Q: The target is a type II toxin-antitoxin system PemK/MazF family toxin from Deinococcus.

Target sequence: MTRGKAYPRGAVVLVDLDPSTGSEQGRKRPCIVLSDMKTVRTSGSRPLYFIVPLTTANKLTGPLAPQLKARPGGLPADSTALIMHARAIDPARIVRQWGTVDAQDVATLQAALRVLAEG

Starting nanobody, numbered sequentially along the chain: DVQLVESGGGVVQPGGSLRLSCVASGYTLDIFLMGWYRQAPGKEREKVAHIDFGGDTHYADSAKGRFTISRDESKNTVYLQMNSLRPEDTAAYYCRALEARNYKAYWGQGTLVTVSS

Folding the sequences together gives this model.
């Protein structure tokens, strides 16, 4: 049963991040959804999705910049996840879904978020 | 489907500059990245640079410091500014677009760059 468009954990989605402020990521950018569908469905009248933006730039490294490989049906190109830019968004910002990453990629991103939160 | 048309190639002396253009047309909304490859006679095609949907860039080592990729979204056009050209930059230069959903690459027909005295 569908409650409008739903984006499960691991979905690769194009997100409109404008307007943005300061050092926030802007423009339309691919992101990976990390919130699970239970959390989204129980968030009341304004559900939010938690996402991590991606880049294909070749100069970012470190524990808060995990590297993710391209796969058919998932990421179309090798990408770096921008953990420092992870944020909640209104689903209206989601333009479309392009794919889904596997459980290992989700686990990698979750581990990087723990590093960010725990230091 | 996506069509890519390159222009801007030509003959230039060492140390010179050229600006290549690639105009994308058709269904461009699902293009994940666009970029440039080149193929010199007798060599394999190699990546030069790409610019992704978010505007971030990636360069091969051979291009760093001399070449700049950029995009004009209003014209669906990607540029390669090539400075300090050398004879070893002589190649056919191809525009490539990578579609996000189908993992499908589209290629232009190429534009020839010749660097010779």
């Amino acid at each position: 049963m569908t409650r409008g468009k739903a984006y499960p954990r691991g979905a690769v989605v194009l997100v409109d991040l404008d307007p943005s402020t300061g050092s926030e990521q802007g423009r339309k950018r691919p992101c990976i959804v990390l919130s699970d569908m239970k959390t989204v469905r129980t968030s009341g009248s304004r559900p939010l999705y938690f996402i991590v933006p991606l880049t294909t730039a070749n100069k970012l490294t470190g524990p808060l910049a995990p590297q993710l490989k391209a796969r058919p049906g998932g990421l179309p190109a090798d990408s770096t996840a921008l953990i420092m830019h992870a944020r909640a968004i209104d689903p209206a910002r989601i333009v479309r879904q392009w794919g889904t990453v596997d459980a290992q990629d989700v686990a990698t991103l979750q581990a990087a978020l723990r590093v960010l939160a725990e230091g | 489907d996506v069509q890519l048309v390159e222009s801007g190639g030509g003959v230039v002396q060492p140390g010179g500059s050229l600006r290549l253009s690639c105009v994308a047309s058709g269904y461009t909304l699902d293009i994940f990245l666009m970029g440039w490859y080149r193929q010199a006679p007798g060599k394999e095609r190699e990546k030069v640079a790409h610019i992704d949907f978010g505007g971030d860039t990636h360069y091969a080592d051979s291009a760093k410091g001399r070449f700049t990729i950029s995009r004009d979204e209003s014209k669906n056009t990607v540029y390669l500014q090539m400075n300090s050209l050398r004879p070893e930059d002589t190649a056919a230069y191809y525009c490539r677009a990578l579609e996000a959903r189908n993992y499908k690459a589209y290629w232009g027909q190429g534009t020839l760059v010749t660097v010779s005295s």

A: Every structure and every effect on binding here is computed rather than measured, reflecting how a prediction judges the interface.

Q: Can the mutant with binder aspartate 52 to threonine be expected to out-bind the starting design, our reference?

A: No, it is predicted to fall far short. Asp52, in CDR2, rests against target Thr56 and hydrogen bonds to both its backbone and side chain. With threonine, no reliable binding pose emerges, suggesting that its hydroxyl cannot stand in for the carboxylate.

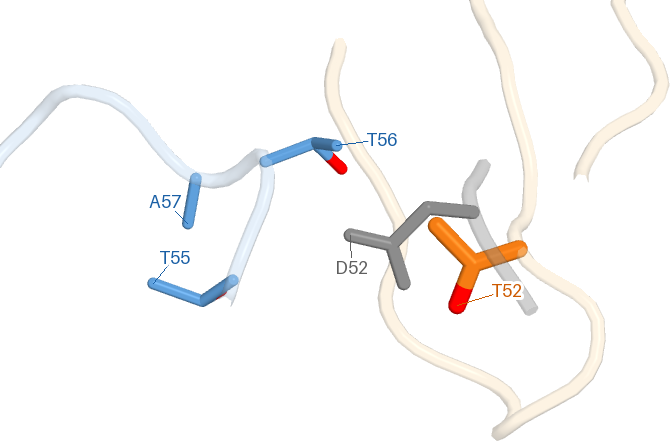
Aspartate 52 to threonine, with the old side chain gray, the new one orange, and target Thr55, Thr56 and Ala57 blue. Here and below, any dashes link polar atoms that lie close in one sampled model; the text follows the consensus of the predictions, so the two can differ.

Q: Weaker or stronger in prediction: the binder with aspartate 52 to isoleucine and leucine 98 to isoleucine?

A: Much weaker, with no dependable modelled pose. Isoleucine's side chain cannot make Asp52's hydrogen bonds, and the CDR3 mutation may disturb Leu98's contact with target Pro76. Their effects cannot be separated.

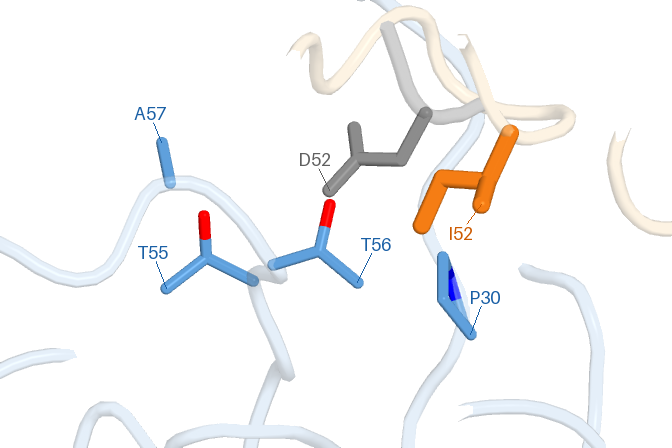
Aspartate 52 to isoleucine, near target Pro30, Thr55, Thr56 and Ala57.

Q: Does phenylalanine 32 to tyrosine make this nanobody a better predicted binder?

A: Yes, it does, and this mutant becomes the reference. Phe32, in CDR1, nestles among target Pro30, Thr56, Pro76, Ala77 and Trp98. Tyrosine keeps these contacts, apart from Thr56 in this model, and hydrogen bonds to target Ser79. The gain probably comes from adding a polar partner while preserving the aromatic ring.

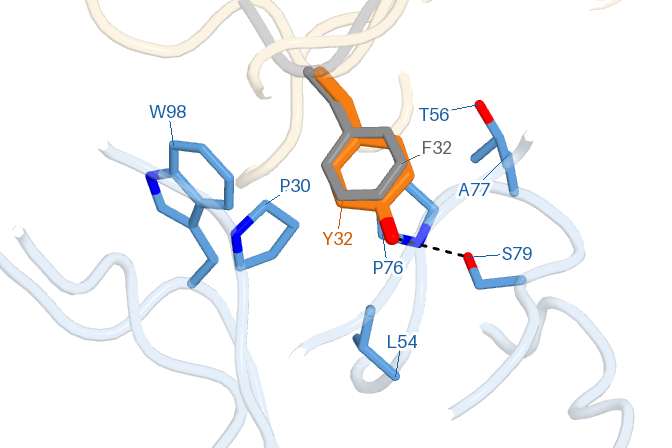
Phenylalanine 32 to tyrosine, among target residues including Pro30, Pro76, Ala77, Ser79 and Trp98.

Q: With leucine 33 to valine, does the modelled binder hold on more tightly?

A: Seemingly not; its predicted grip loosens. Either side chain at this CDR1 position only grazes target Thr56 and Ala77. New contacts even appear elsewhere, including a hydrogen bond from binder Asp52 to target Thr55, so the contacts do not explain the loss.

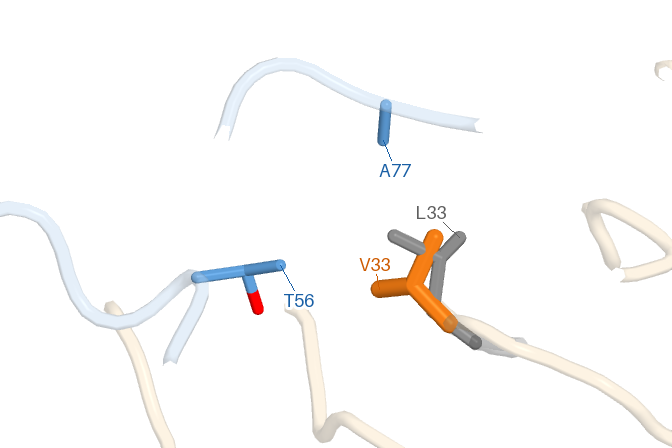
Leucine 33 to valine, beside target Thr56 and Ala77.

Q: Would histidine 50 to tyrosine with phenylalanine 53 to aspartate hurt the binder's predicted grip?

A: Yes, this CDR2 pair is expected to weaken binding. Tyr50 still touches target Thr56 but loses histidine's hydrogen bond to it, instead meeting Ala77 and bonding to the Asp78 backbone. Position 53 trades packing against target Leu14, Lys28 and Trp98 for a salt bridge to Arg27. The pose shifts, and binder Asp30 loses its salt bridge to target Arg96 and its contacts with Trp98. The new interactions apparently do not repay those losses.

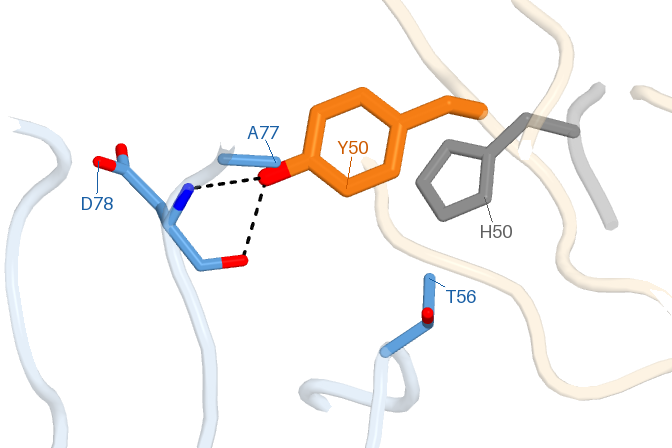
Histidine 50 to tyrosine, with target Thr56, Ala77 and Asp78.

Q: Can a binder with aspartate 52 to serine and alanine 100 to proline be expected to out-bind the reference?

A: No, it falls far short in the prediction, which cannot place it reliably. Serine may be too short to reproduce Asp52's bonds to target Thr56, while proline could distort CDR3 where Ala100 meets target Trp98.

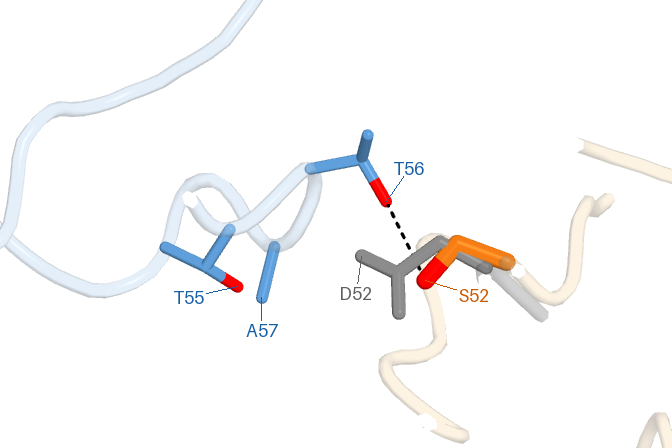
Aspartate 52 to serine, beside target Thr55, Thr56 and Ala57.

Q: Weaker or stronger as modelled: the binder with leucine 33 to arginine and leucine 98 to isoleucine?

A: Far weaker, by prediction. Arg33 merely brushes target Ala77, and Ile98 loses leucine's steady contact with target Pro76 and Ala77. Binder Asp56 and His58 gain hydrogen bonds to target Thr56, but binder His50 lets go of it, and Tyr32 loses its bond to target Ser79. Either mutation could be unsettling its neighbours.

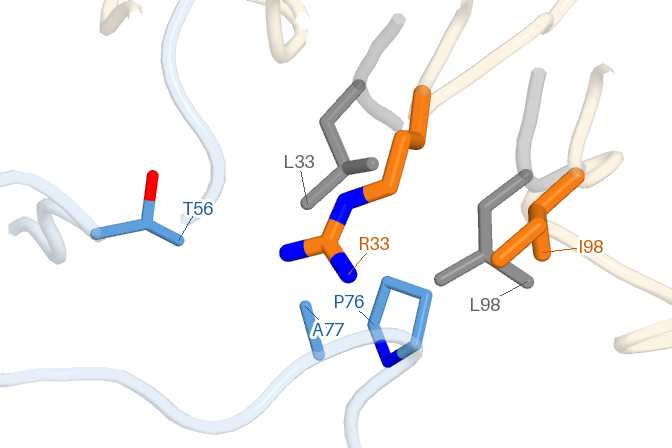
Leucine 98 to isoleucine and leucine 33 to arginine, with target Thr56, Pro76 and Ala77.

Q: Do aspartate 56 to glutamate and tyrosine 103 to phenylalanine make the nanobody a better predicted binder?

A: No, a much worse one in the model. Binder Asp56, in CDR2, forms a salt bridge with target Arg29 and a hydrogen bond with Thr55; the longer glutamate just leans on target Ala57. In CDR3, Phe103 still lies along the target loop from Pro72 to Pro76, but lacks tyrosine's hydrogen bonds to the Gly73 and Gly74 backbones. Binder Phe53 also changes partners. Both mutations look conservative, yet each removes polar contacts.

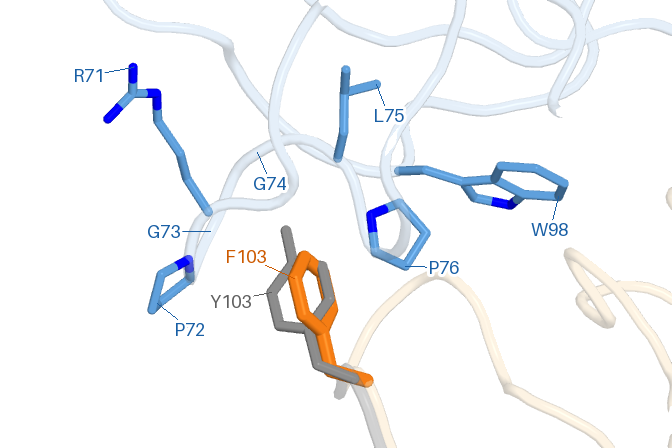
Tyrosine 103 to phenylalanine, with target Arg71 through Pro76 and Trp98.

Q: Does the modelled binder hold on more tightly with glycine 54 to tryptophan and tyrosine 103 to valine?

A: Seemingly not; its predicted grip loosens greatly, leaving no trustworthy pose. Gly54, in CDR2, skims target Arg27, Lys28 and Arg29, where tryptophan may not fit. Valine is probably also too small to replace Tyr103 along the target loop.

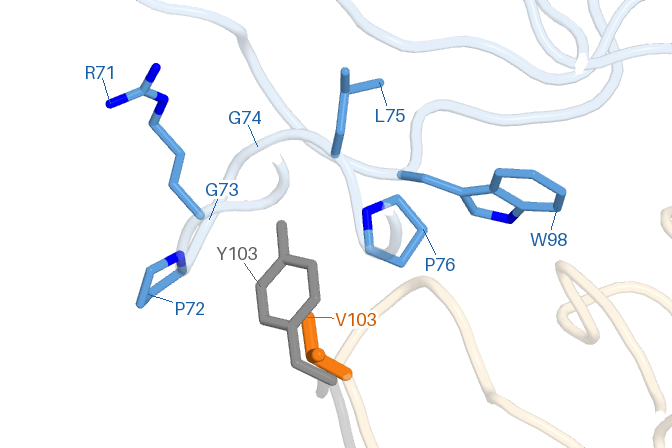
Tyrosine 103 to valine, with target Arg71 through Pro76 and Trp98.

Q: Would aspartate 56 to glutamine hurt the binder's predicted grip?

A: Yes, it is expected to weaken binding sharply, and the pose becomes uncertain. Glutamine is longer and uncharged, so it cannot keep the salt bridge to target Arg29. Alongside the glutamate mutant, this suggests that both charge and reach matter here.

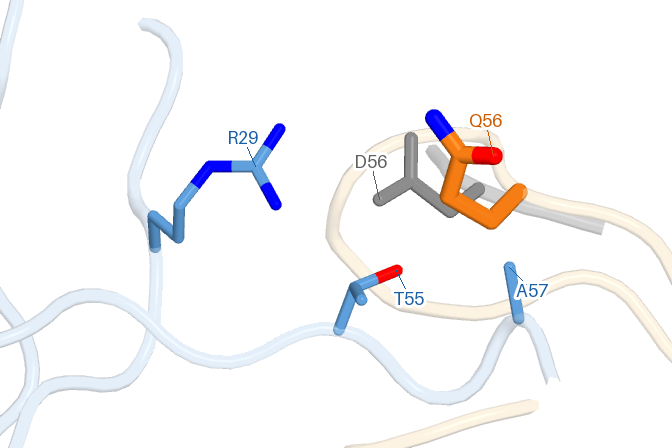
Aspartate 56 to glutamine, near target Arg29, Thr55 and Ala57.

Q: Can the binder with leucine 33 to arginine and aspartate 52 to serine out-bind the reference in prediction?

A: No, it is computed to fall far short. Ser52 only grazes target Thr56, without aspartate's hydrogen bonds, and Arg33 hardly meets target Ala77. The binder shifts, gaining contacts with target Lys28, while its Asp30 leaves target Trp98 and its Tyr32 leaves target Pro30. Losing the Asp52 anchor may contribute, though arginine could too.

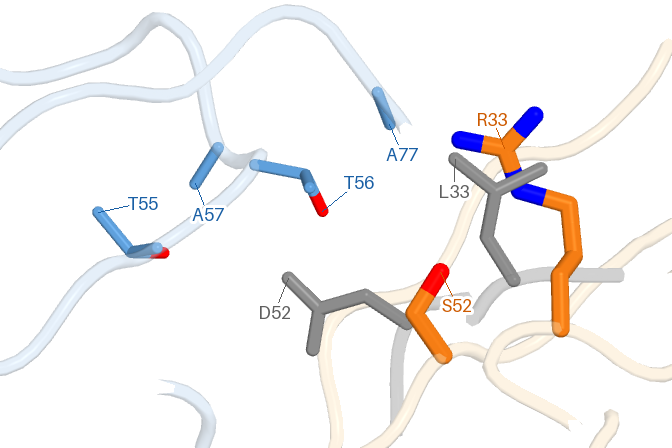
Aspartate 52 to serine and leucine 33 to arginine, with target Thr55, Thr56, Ala57 and Ala77.

Q: Weaker or stronger in the model: the binder with tyrosine 103 to leucine alone?

A: Much weaker, as predicted binding goes. Leucine touches target Pro72 and Pro76 but loses the residues between them, including the backbone hydrogen bonds. Binder Leu98 also slips off target Ala77. This loop appears to need more than hydrophobicity: tyrosine offers a broad ring and a hydroxyl.

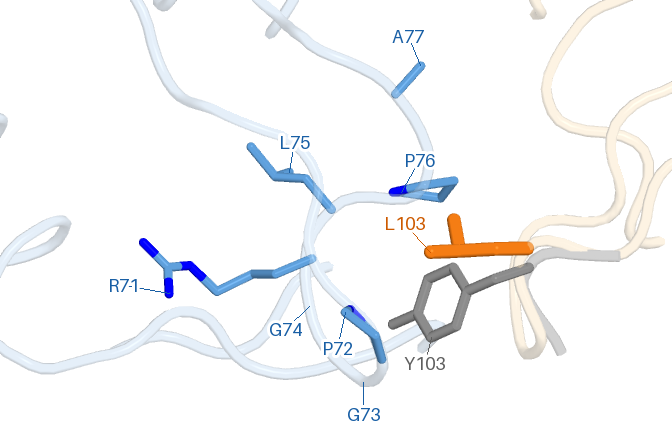
Tyrosine 103 to leucine, alongside target Arg71 through Ala77.

Q: Does glycine 54 to lysine make the nanobody a better predicted binder?

A: No, a far worse one, with no convincing modelled pose. Glycine sits close to target Arg27, Lys28 and Arg29, so a long, positive side chain plausibly brings both crowding and repulsion.

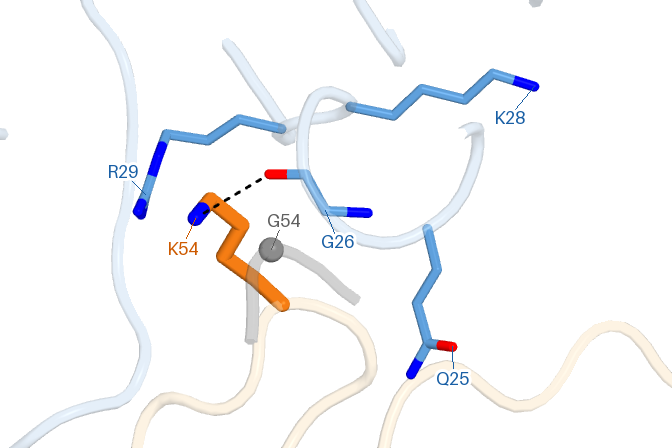
Glycine 54 to lysine, near target Gln25, Gly26, Lys28 and Arg29.

Q: With leucine 29 to valine and glycine 54 to proline, does the modelled binder hold on more tightly?

A: Seemingly yes, and this predicted gain makes it the reference, with Tyr32 retained. In CDR1, Leu29's backbone hydrogen bonds to target Arg96, whereas Val29 has no lasting contact. Pro54 settles against target Arg29 and Pro30, where glycine offered little. A compact, neutral ring may fill that space and stiffen CDR2, but neither mutation appears alone, so neither can take the credit.

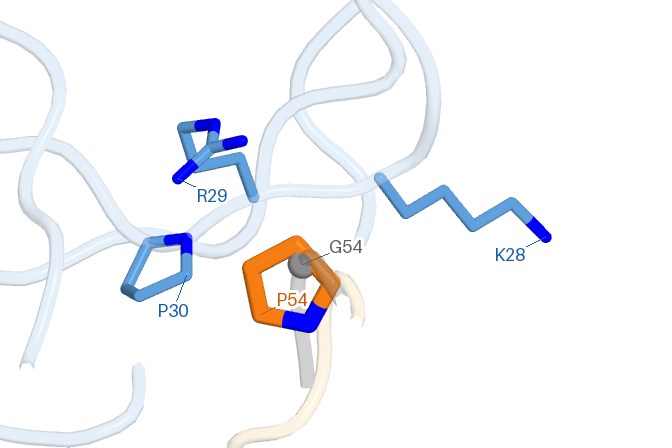
Glycine 54 to proline, beside target Lys28, Arg29 and Pro30.

Q: Would leucine 33 to isoleucine with aspartate 52 to lysine hurt the binder's predicted grip?

A: Yes, binding is expected to weaken greatly, and no reliable pose remains. Leu33 has only glancing contact with the target, whereas lysine replaces the carboxylate bonded to target Thr56 with a long, positive side chain. That seems the likelier cause, though isoleucine may contribute.

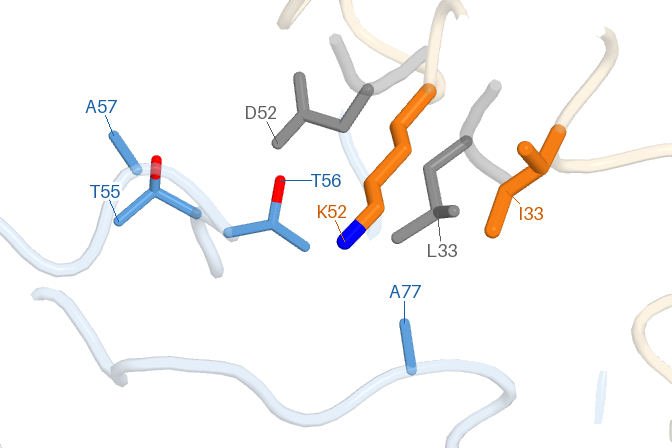
Aspartate 52 to lysine and leucine 33 to isoleucine, with target Thr55, Thr56, Ala57 and Ala77.

Q: Can the mutant with binder tyrosine 32 to aspartate be expected to out-bind the reference?

A: No, it is predicted to fall far short. Aspartate still touches target Pro76 and Trp98, but loses Pro30, Thr56, Ala77 and the hydrogen bond to Ser79. A small, charged group probably suits this largely nonpolar patch poorly.

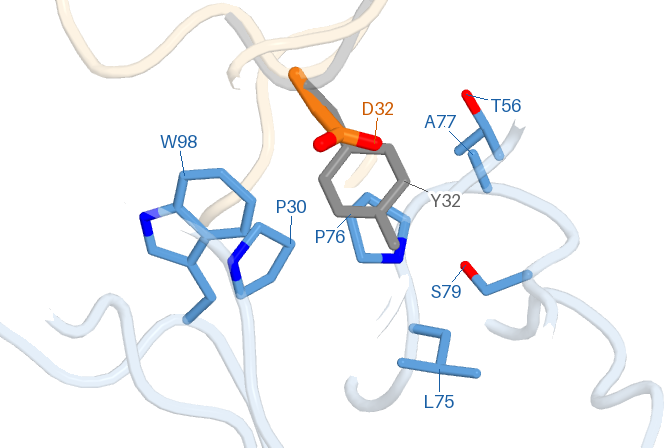
Tyrosine 32 to aspartate, among target residues including Pro30, Thr56, Pro76, Ala77, Ser79 and Trp98.

Q: Which design comes out best overall?

A: The one carrying leucine 29 to valine, phenylalanine 32 to tyrosine and glycine 54 to proline. It is predicted to bind far better than the start, with a confidently modelled interface.

Final sequence: DVQLVESGGGVVQPGGSLRLSCVASGYTVDIYLMGWYRQAPGKEREKVAHIDFPGDTHYADSAKGRFTISRDESKNTVYLQMNSLRPEDTAAYYCRALEARNYKAYWGQGTLVTVSS

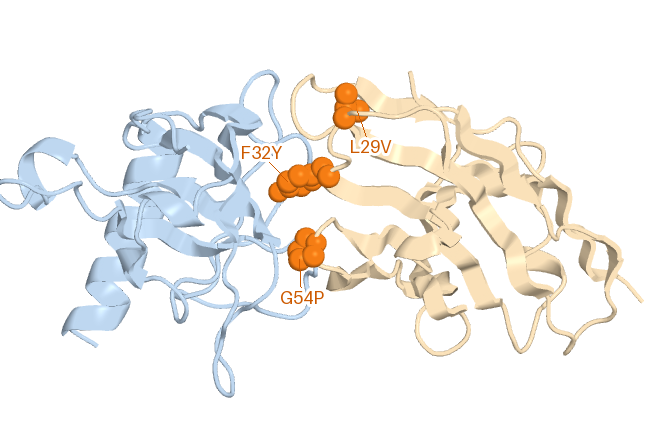
The whole final complex, with the target pale blue, the binder pale orange, and side chains that differ from the start as orange spheres.

Q: What does this target want from a binder?

A: The predictions favor aromatic rings that also hydrogen bond: binder Tyr32 against target Pro30, Pro76 and Trp98, reaching Ser79, and binder Tyr103 along the target loop from Pro72 to Pro76, although its hydrogen bonds there are absent from the final model. They also favor short acids in CDR2, with Asp52 facing target Thr56 and Asp56 facing target Arg29 and Thr55. Every mutant replacing either fares far worse.

Compact proline is favored at binder position 54, at least alongside Val29. Around these, the best model keeps binder Asp30 paired with target Arg96, and the hydrophobic binder residues Phe53 and Leu98 against target Trp98 and Pro76 respectively. The predictions disfavor long or positive side chains at 54, nonaromatic replacements at 32 or 103, and changes to Leu33, even though it scarcely meets the target.